Reading a nanobody interface one mutant at a time

The target was a DUF5615 family PIN-like protein from Halorutilus salinus: MGFVADEHVPSAVINALRSKGYNVLHAPEVYAQGDDDPELLQNCAKDGRVLLTNDRDFVRLADEKEHSGVIIYTDQKRPPREVLRAVIRIDDAYSGNLKNRTVWLGGWV

The starting binder was a nanobody (VHH): EVQLVESGGGLVQTGDSLRLSCAASGSIFNILMEAWFRQAPGKQRELVARVLSEGSIYYADFAKVRFTISRDTAKQTVYLQMSSLRPEDTAVYYCAVLDGTSQYWGQGTQVTVSS

In silico complex, binder last:
């Protein structure tokens, strides 16, 4: 399961995922600055990557568009190890395929 | 220590083509992304194009038709073929490589497009 973390995801979360071998890209590193939310979701879908975001606006967008998966975690104070543990559980449960699914990370901690 | 070295820049006229190259002077393991960025005077650095380890390519809108990114993994080299150059393409062009934990940058190559 490959990821794109949007620009607001803390670097500590990205680093925790990378240290466990997940292929995680940070959106500012791989997409043009100034892309809006629909463009970000579309770009992640074209790259076959799950979007990791703390922005609830993606719930509505994910219902409207085809995508490769969206994981939403809204609690920015959540320790990176809890985020990592939840991601591992999600990955196992869906066998690495979140196509057109929106998953709330908090239900998997 | 890994260093990225860009080459192929120069002064050209509107409508010309250039091919930029970026070579690594050392081994980079677990490459996630190879990219070209550019920075015009007084402007922020902006993504031009990049290729992910699995081969997926992305172009900024201004580059989508006129530029082509490619790579030679055996040589650890990434290329940017630029066609139909315009004065607004004048910038320093940087290559970047992201491995699992670090981002490497070249020192840049100047591209100047005259009227």
């Amino acid at each position: 399961m490959g990821f794109v973390a949007d620009e607001h995801v803390p670097s500590a979360v990205i680093n925790a995922l990378r240290s466990k071998g997940y292929n995680v890209l940070h959106a500012p590193e791989v997409y043009a600055q100034g892309d809006d939310d629909p463009e970000l979701l579309q770009n992640c879908a074209k790259d076959g990557r799950v979007l990791l975001t703390n922005d609830r606006d993606f719930v509505r967008l994910a219902d409207e568009k085809e995508h490769s998966g969206v994981i939403i975690y809204t609690d920015q104070k959540r320790p990176p190890r809890e985020v990592l543990r939840a991601v591992i559980r999600i990955d196992d449960a869906y066998s690495g395929n979140l196509k057109n699914r929106t998953v709330w990370l908090g239900g998997w901690v | 220590e890994v260093q990225l070295v860009e080459s192929g820049g120069g002064l050209v006229q509107t409508g010309d083509s250039l091919r930029l190259s970026c070579a690594a002077s050392g081994s980079i393991f677990n490459i996630l992304m190879e990219a070209w960025f550019r920075q015009a005077p007084g402007k922020q650095r902006e993504l031009v194009a990049r290729v992910l380890s699995e081969g997926s390519i992305y172009y900024a809108d201004f580059a989508k038709v006129r530029f082509t990114i490619s790579r030679d993994t055996a040589k650890q080299t990434v290329y940017l073929q630029m066609s139909s150059l315009r004065p607004e393409d004048t910038a320093v062009y940087y290559c970047a490589v992201l491995d699992g934990t670090s981002q490497y940058w070249g020192q840049g190559t100047q591209v100047t497009v005259s009227s």

Residues are numbered sequentially along each chain, not by an antibody scheme. All structures and effects described here came from a structure prediction model and may not reflect real binding.

The site combined the target's helical residues Val30, Asn43 and Asp47 with Leu25 on a strand and the loop residues Tyr31, Ala32, Asp35 and Arg49. The binder's CDR2 met it with Arg50, Leu52, Ser56 and Tyr58, and with Glu54, which formed a salt bridge to target Arg49. Leu32 and Met33 of CDR1 and the framework's Leu47 added nonpolar contacts. Each mutant was built on the running best, initially the starting design, and compared with it.

The binder with Tyr58 to Trp was predicted to bind far less avidly than the running best. In CDR2, the tyrosine had packed against target Tyr31, Ala32 and Asn43 while hydrogen bonding to Asp35 and the Ala32 backbone. The mutant could not be placed reliably on the target. Tryptophan is aromatic too, but its extra bulk and lack of a hydroxyl probably spoiled the fit.

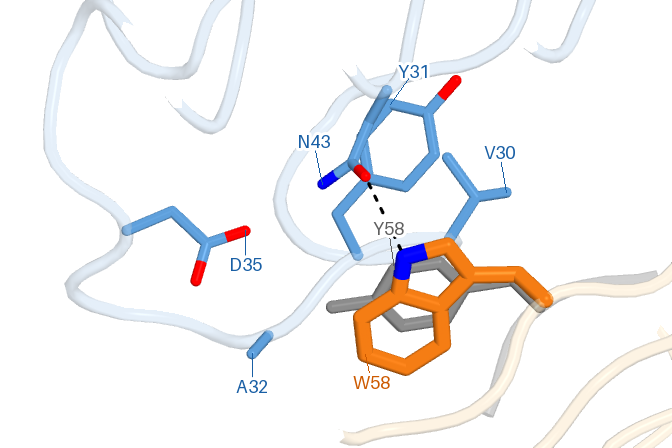
Binder Tyr58 to Trp near target Tyr31, Ala32, Asp35 and Asn43, with the old side chain gray, the new one orange and target residues blue. In every panel, a dashed line is a polar contact in that particular model; the discussion ignores those that don't recur across predictions.

Under Arg50 to Ala, the modelled interface became much weaker. This CDR2 arginine had formed a salt bridge with target Asp47, lain against Val30 and hydrogen bonded to the Val30 backbone. A methyl group offers neither charge nor reach, which may explain why no dependable complex emerged.

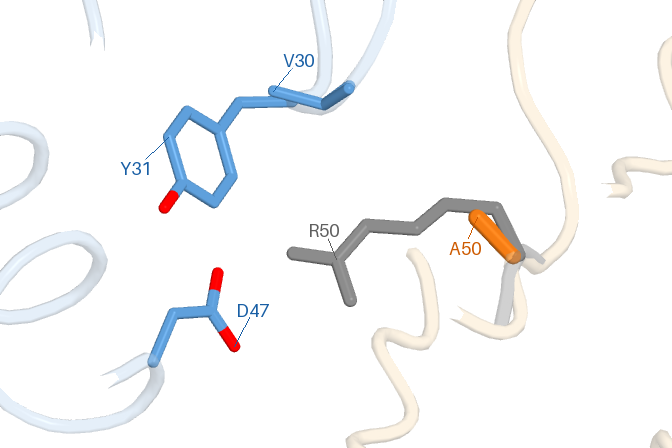
Binder Arg50 to Ala, overlaid on the earlier pose, with target Val30, Tyr31 and Asp47.

The predicted affinity of the mutant combining Ser53 to Thr and Tyr58 to Asn came out far behind. In CDR2, Ser53 had only grazed target Asn23, whereas Tyr58 had been closely engaged. The new binding arrangement was uncertain. Asparagine is polar but short and ringless, making it the likelier cause, though the two mutations were not separated.

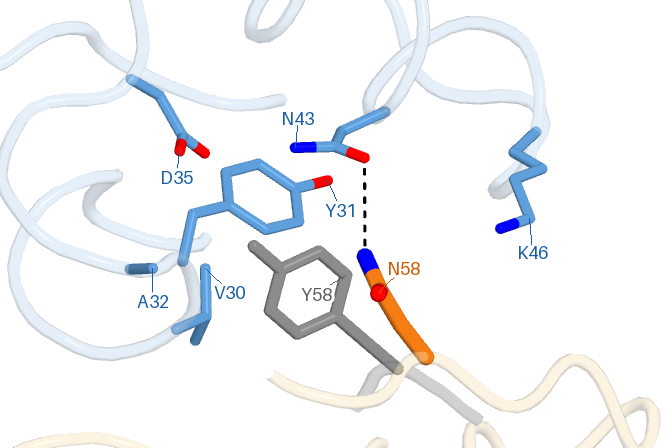
Binder Tyr58 to Asn beside target Tyr31, Ala32, Asp35 and Asn43.

For binding to the target, Arg50 to His was computed to be strongly detrimental, and the binder found no clear position. Histidine is shorter than arginine and mostly uncharged at neutral pH, so it probably could not bridge target Asp47 and the Val30 backbone.

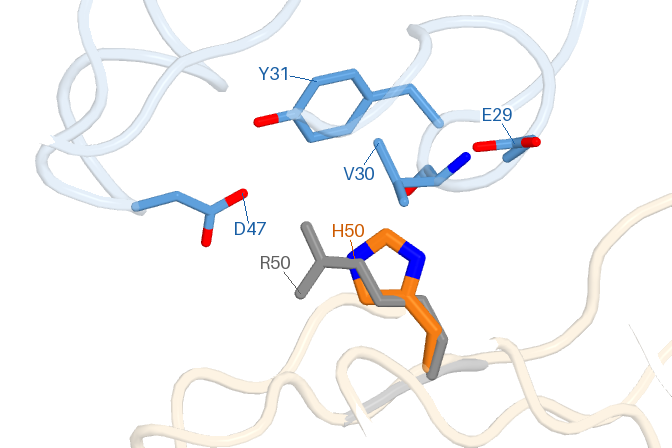
Binder Arg50 to His, overlaid on the earlier pose, with target Glu29, Val30 and Asp47.

For the binder carrying Met33 to Phe and Tyr58 to Phe, predicted association was heavily disfavored, with no trustworthy pose. Met33 in CDR1 had rested on target Val30, and phenylalanine made that side chain rigid and bulkier. At position 58, it kept the ring but removed the hydroxyl available for hydrogen bonding. Either mutation could have been responsible.

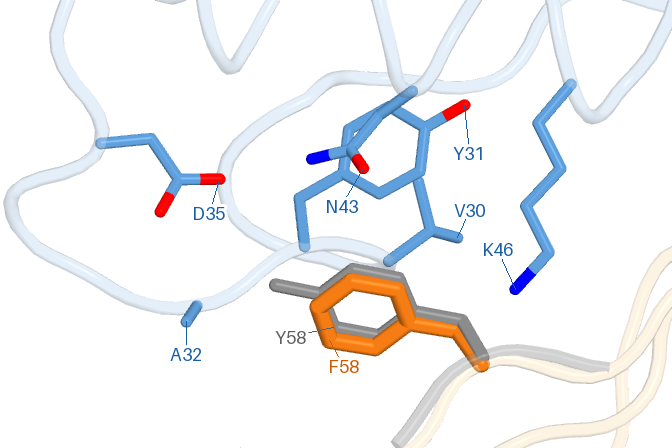
Binder Tyr58 to Phe beside target Tyr31, Ala32, Asp35 and Asn43.

The Met33 to Trp mutant was expected to bind far worse. The methionine's contact with target Val30 gave way to an unresolved interface. Together with the preceding mutant, this suggested that the space suited a flexible chain better than an aromatic ring.

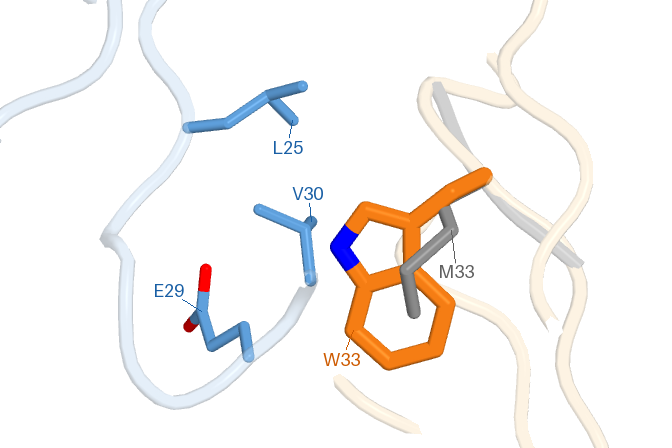
Binder Met33 to Trp, overlaid on the earlier pose, with target Leu25, Glu29 and Val30.

With Arg50 to Tyr, the binder was predicted to hold the target much less avidly, and its placement was doubtful. Tyrosine can pack and donate a hydrogen bond, but cannot form a salt bridge with target Asp47. Alanine, histidine and tyrosine all lacked arginine's long, reliably positive side chain, a plausible common reason for their losses.

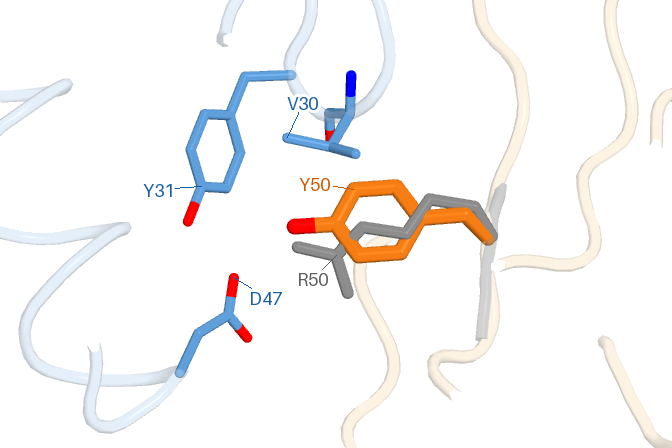
Binder Arg50 to Tyr, overlaid on the earlier pose, with target Val30, Tyr31 and Asp47.

Leu52 to Phe made the computed interface far weaker. This CDR2 leucine had nestled against target Leu25, Asp47 and Arg49, but the mutant had no well-defined pose. A broad ring may have crowded the spot and disturbed the neighboring salt bridges.

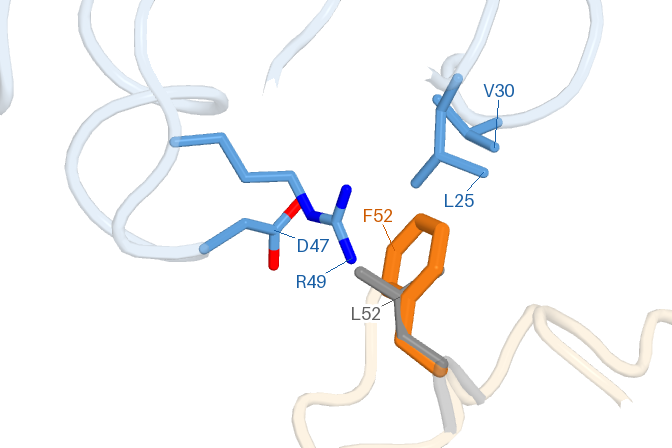
Binder Leu52 to Phe, overlaid on the earlier pose, with target Leu25, Asp47 and Arg49.

The Tyr58 to Ser mutant fell far behind the running best in predicted affinity and did not dock convincingly. Serine kept a hydroxyl, but presumably held it too close to the binder's backbone to reach target Ala32 or Asp35, and it had no ring to lay against Tyr31.

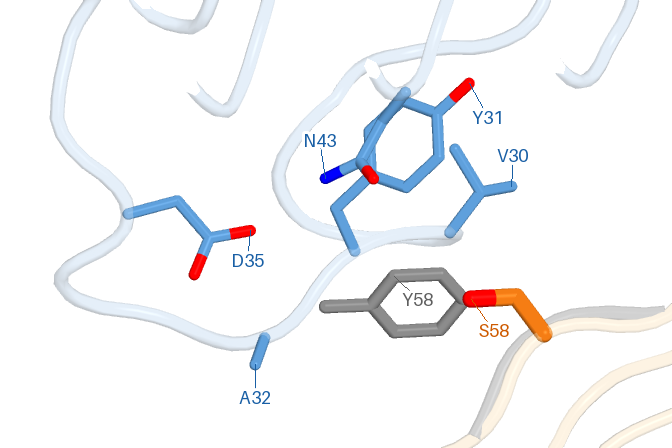
Binder Tyr58 to Ser, overlaid on the earlier pose, with target Tyr31, Ala32, Asp35 and Asn43.

Together, Tyr58 to Ile and Leu98 to Ile were predicted to be highly detrimental, leaving the pose uncertain. Leu98 in CDR3 had merely brushed target Arg18, Leu25 and Glu29. Isoleucine at position 58 could not reproduce tyrosine's side-chain hydrogen bonding, although the CDR3 mutation may also have contributed.

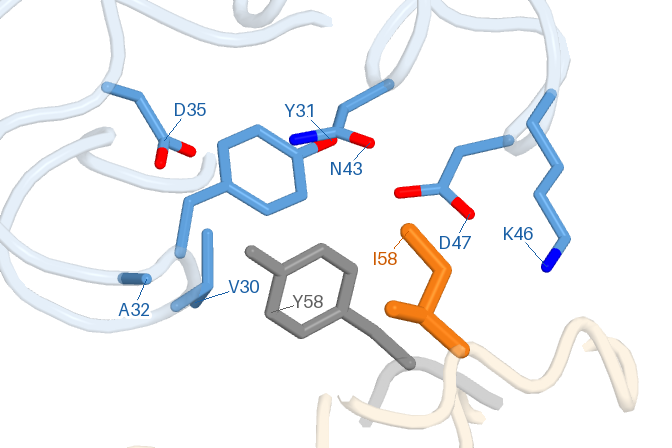
Binder Tyr58 to Ile beside target Tyr31, Ala32, Asp35 and Asn43.

With Leu52 to Ala and Tyr58 to Val, modelled association was strongly disfavored, and no credible complex formed. Both mutations shrank CDR2 side chains, probably leaving gaps at target Leu25 and Tyr31, and valine also lacked the hydroxyl. Their separate costs remained unknown.

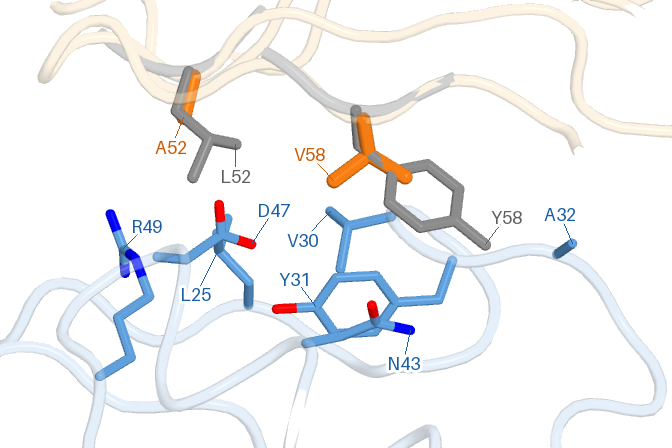
Binder Leu52 to Ala and Tyr58 to Val, overlaid on the earlier pose, with target Leu25, Tyr31, Ala32 and Asp47.

The Leu32 to Met mutant was predicted to bind better. In CDR1, leucine had touched only target Leu25, while methionine also reached Asn23 and Val24. Its longer, unbranched chain seemed to lie more fully along this strand edge, although binder Leu52 lost its contact with target Arg49. This mutant became the running best.

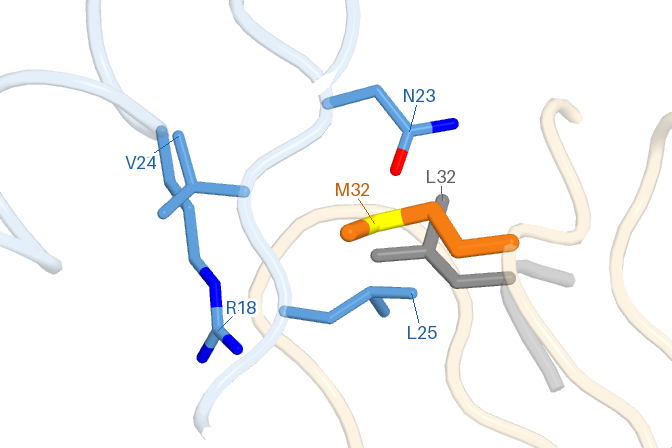
Binder Leu32 to Met beside target Asn23, Val24 and Leu25.

The binder with Leu52 to Phe, now alongside Met32, was expected to bind far less avidly than the running best. Leucine had still packed against target Leu25 and Asp47, and the phenylalanine mutant again lacked a reliable pose. The repeat supported the idea of limited room there.

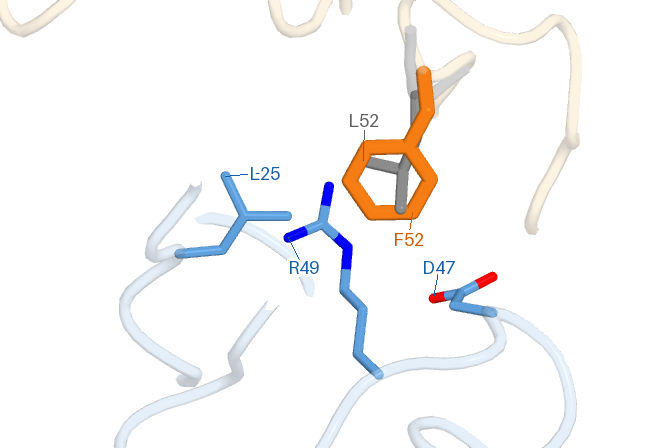
Binder Leu52 to Phe beside target Leu25, Asp47 and Arg49.

Under Glu34 to Met and Thr101 to Tyr, the predicted interface became stronger. Position 34 in CDR1 made no lasting target contact before or after. Thr101 in CDR3 had made none either, but tyrosine packed against target Arg18 and hydrogen bonded to the backbone of Tyr22 and Val24. An aromatic ring suits an arginine neighbor, and exposed backbone offers polar partners.

There were apparent costs: binder Met32 lost its contacts with target Asn23, Val24 and Leu25, and binder Asp61 came close to the similarly negative target Glu39. Tyr101 offered the visible explanation for the gain, but an indirect effect of Met34 could not be excluded. Both mutations joined Met32 in the running best.

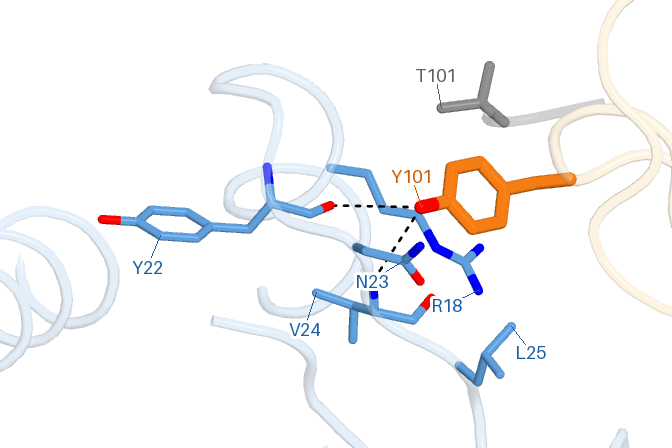
Binder Thr101 to Tyr beside target Arg18, Tyr22 and Val24.

The computed affinity of the mutant with Phe29 to Ser and Leu98 to Val came out behind. Position 29 in CDR1 had no stable target contact in either form. Val98 packed on target Leu25 where leucine had only skimmed it, and binder Met32 picked up target Arg18 and Asn23. However, binder Tyr101 lost its backbone hydrogen bonds, which may have outweighed the new packing.

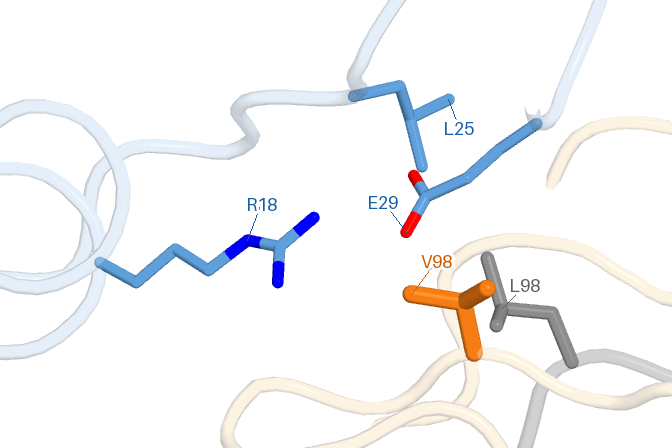
Binder Leu98 to Val beside target Arg18, Leu25 and Glu29.

Gly100 to Leu was predicted to be very detrimental to binding. The CDR3 glycine had had no persistent target contact. Leucine packed on target Arg18, while binder Tyr101 lost both that partner and its hydrogen bond to the Tyr22 backbone. Binder Met32 regained some packing, but the leucine appeared to have displaced a more useful neighbor, or to have restricted a loop shape that glycine allowed.

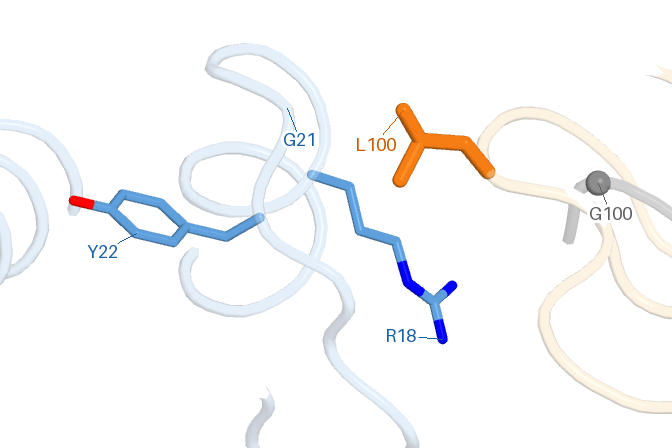
Binder Gly100 to Leu beside target Arg18, Gly21 and Tyr22.

For the binder carrying Leu98 to Val alone, predicted association was disfavored relative to the running best. Valine turned glancing contacts with target Leu25 and Glu29 into closer packing, and binder Met32 and Met33 gained contacts. Yet binder Tyr101 again lost its hydrogen bonds to the target's Tyr22 and Val24 backbone. Valine was thus sufficient for this loss, perhaps because its shorter, branched side chain shifted CDR3.

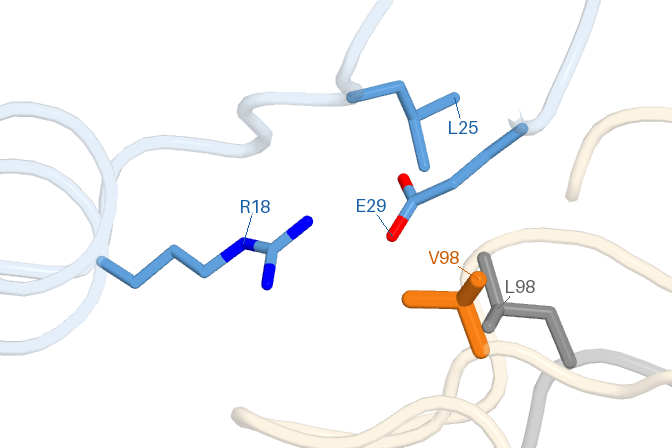
Binder Leu98 to Val beside target Arg18, Leu25 and Glu29.

The mutant with Asn30 to Gly and Leu98 to Val was modelled to bind far worse. Val98 again packed on target Leu25 and Glu29, while binder Tyr101 lost its Arg18 contact as well as its backbone hydrogen bonds. The drop exceeded that for valine alone, implicating Gly30. Position 30 held no steady target contact in either form, so the extra cost may have come indirectly from a looser CDR1.

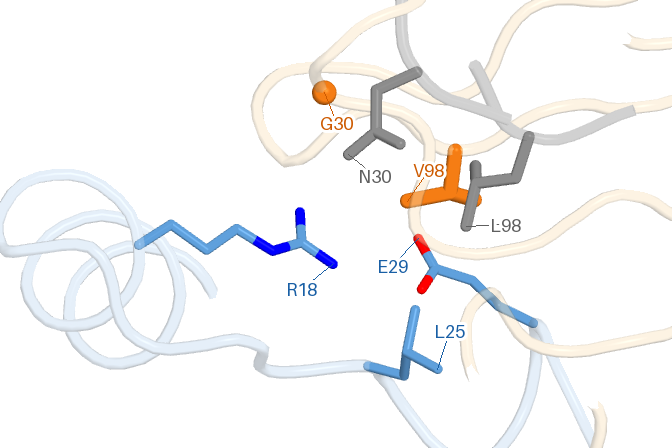
Binder Leu98 to Val and Asn30 to Gly, with target Arg18, Leu25 and Glu29.

The binder with Tyr58 to Gln was predicted to bind much less avidly than the running best, with no settled pose. Glutamine can hydrogen bond but lacks a ring to pack against target Tyr31, Ala32 and Asn43. Like every other replacement here, it could not supply both tyrosine's shape and its hydroxyl.

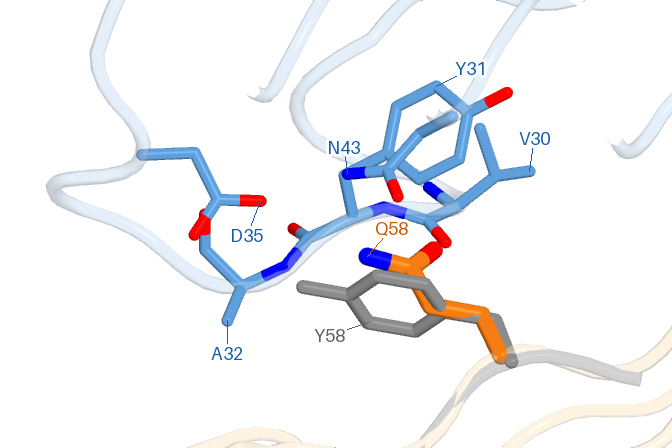
Binder Tyr58 to Gln, overlaid on the earlier pose, with target Tyr31, Ala32, Asp35 and Asn43.

The best design overall carried Leu32 to Met, Glu34 to Met and Thr101 to Tyr. It was predicted to bind far better than the starting design, with moderate confidence in its interface. Its sequence was: EVQLVESGGGLVQTGDSLRLSCAASGSIFNIMMMAWFRQAPGKQRELVARVLSEGSIYYADFAKVRFTISRDTAKQTVYLQMSSLRPEDTAVYYCAVLDGYSQYWGQGTQVTVSS

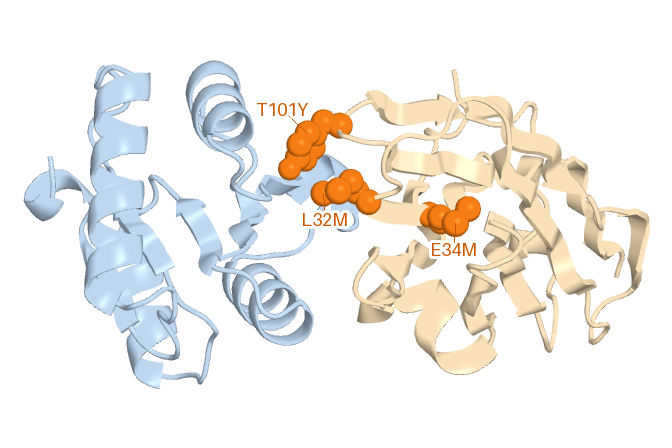
The final complex, with the target pale blue, the binder pale orange and the mutated side chains Met32, Met34 and Tyr101 as orange spheres.

Against this target, the predictions favored a closely fitted CDR2: a long, positive arginine at binder position 50 for target Asp47 and the Val30 backbone, a medium-sized leucine at 52 against Leu25, and a tyrosine at 58 for Tyr31, Ala32, Asp35 and Asn43. Binder Glu54 and Ser56 supplied polar partners for target Arg49 and Asp47, though neither was varied. A flexible methionine at binder position 33 suited target Val30. Methionine at 32 helped when introduced, although its contacts did not persist. In CDR3, the predictions favored tyrosine at 101, introduced with Met34, to engage target Arg18 and the backbone of Tyr22 and Val24, with Leu98 and Gly100 left in place. They disfavored aromatic bulk at binder positions 33 and 52, every tested replacement at 50 and 58, and extra packing gained at the expense of Tyr101's hydrogen bonds.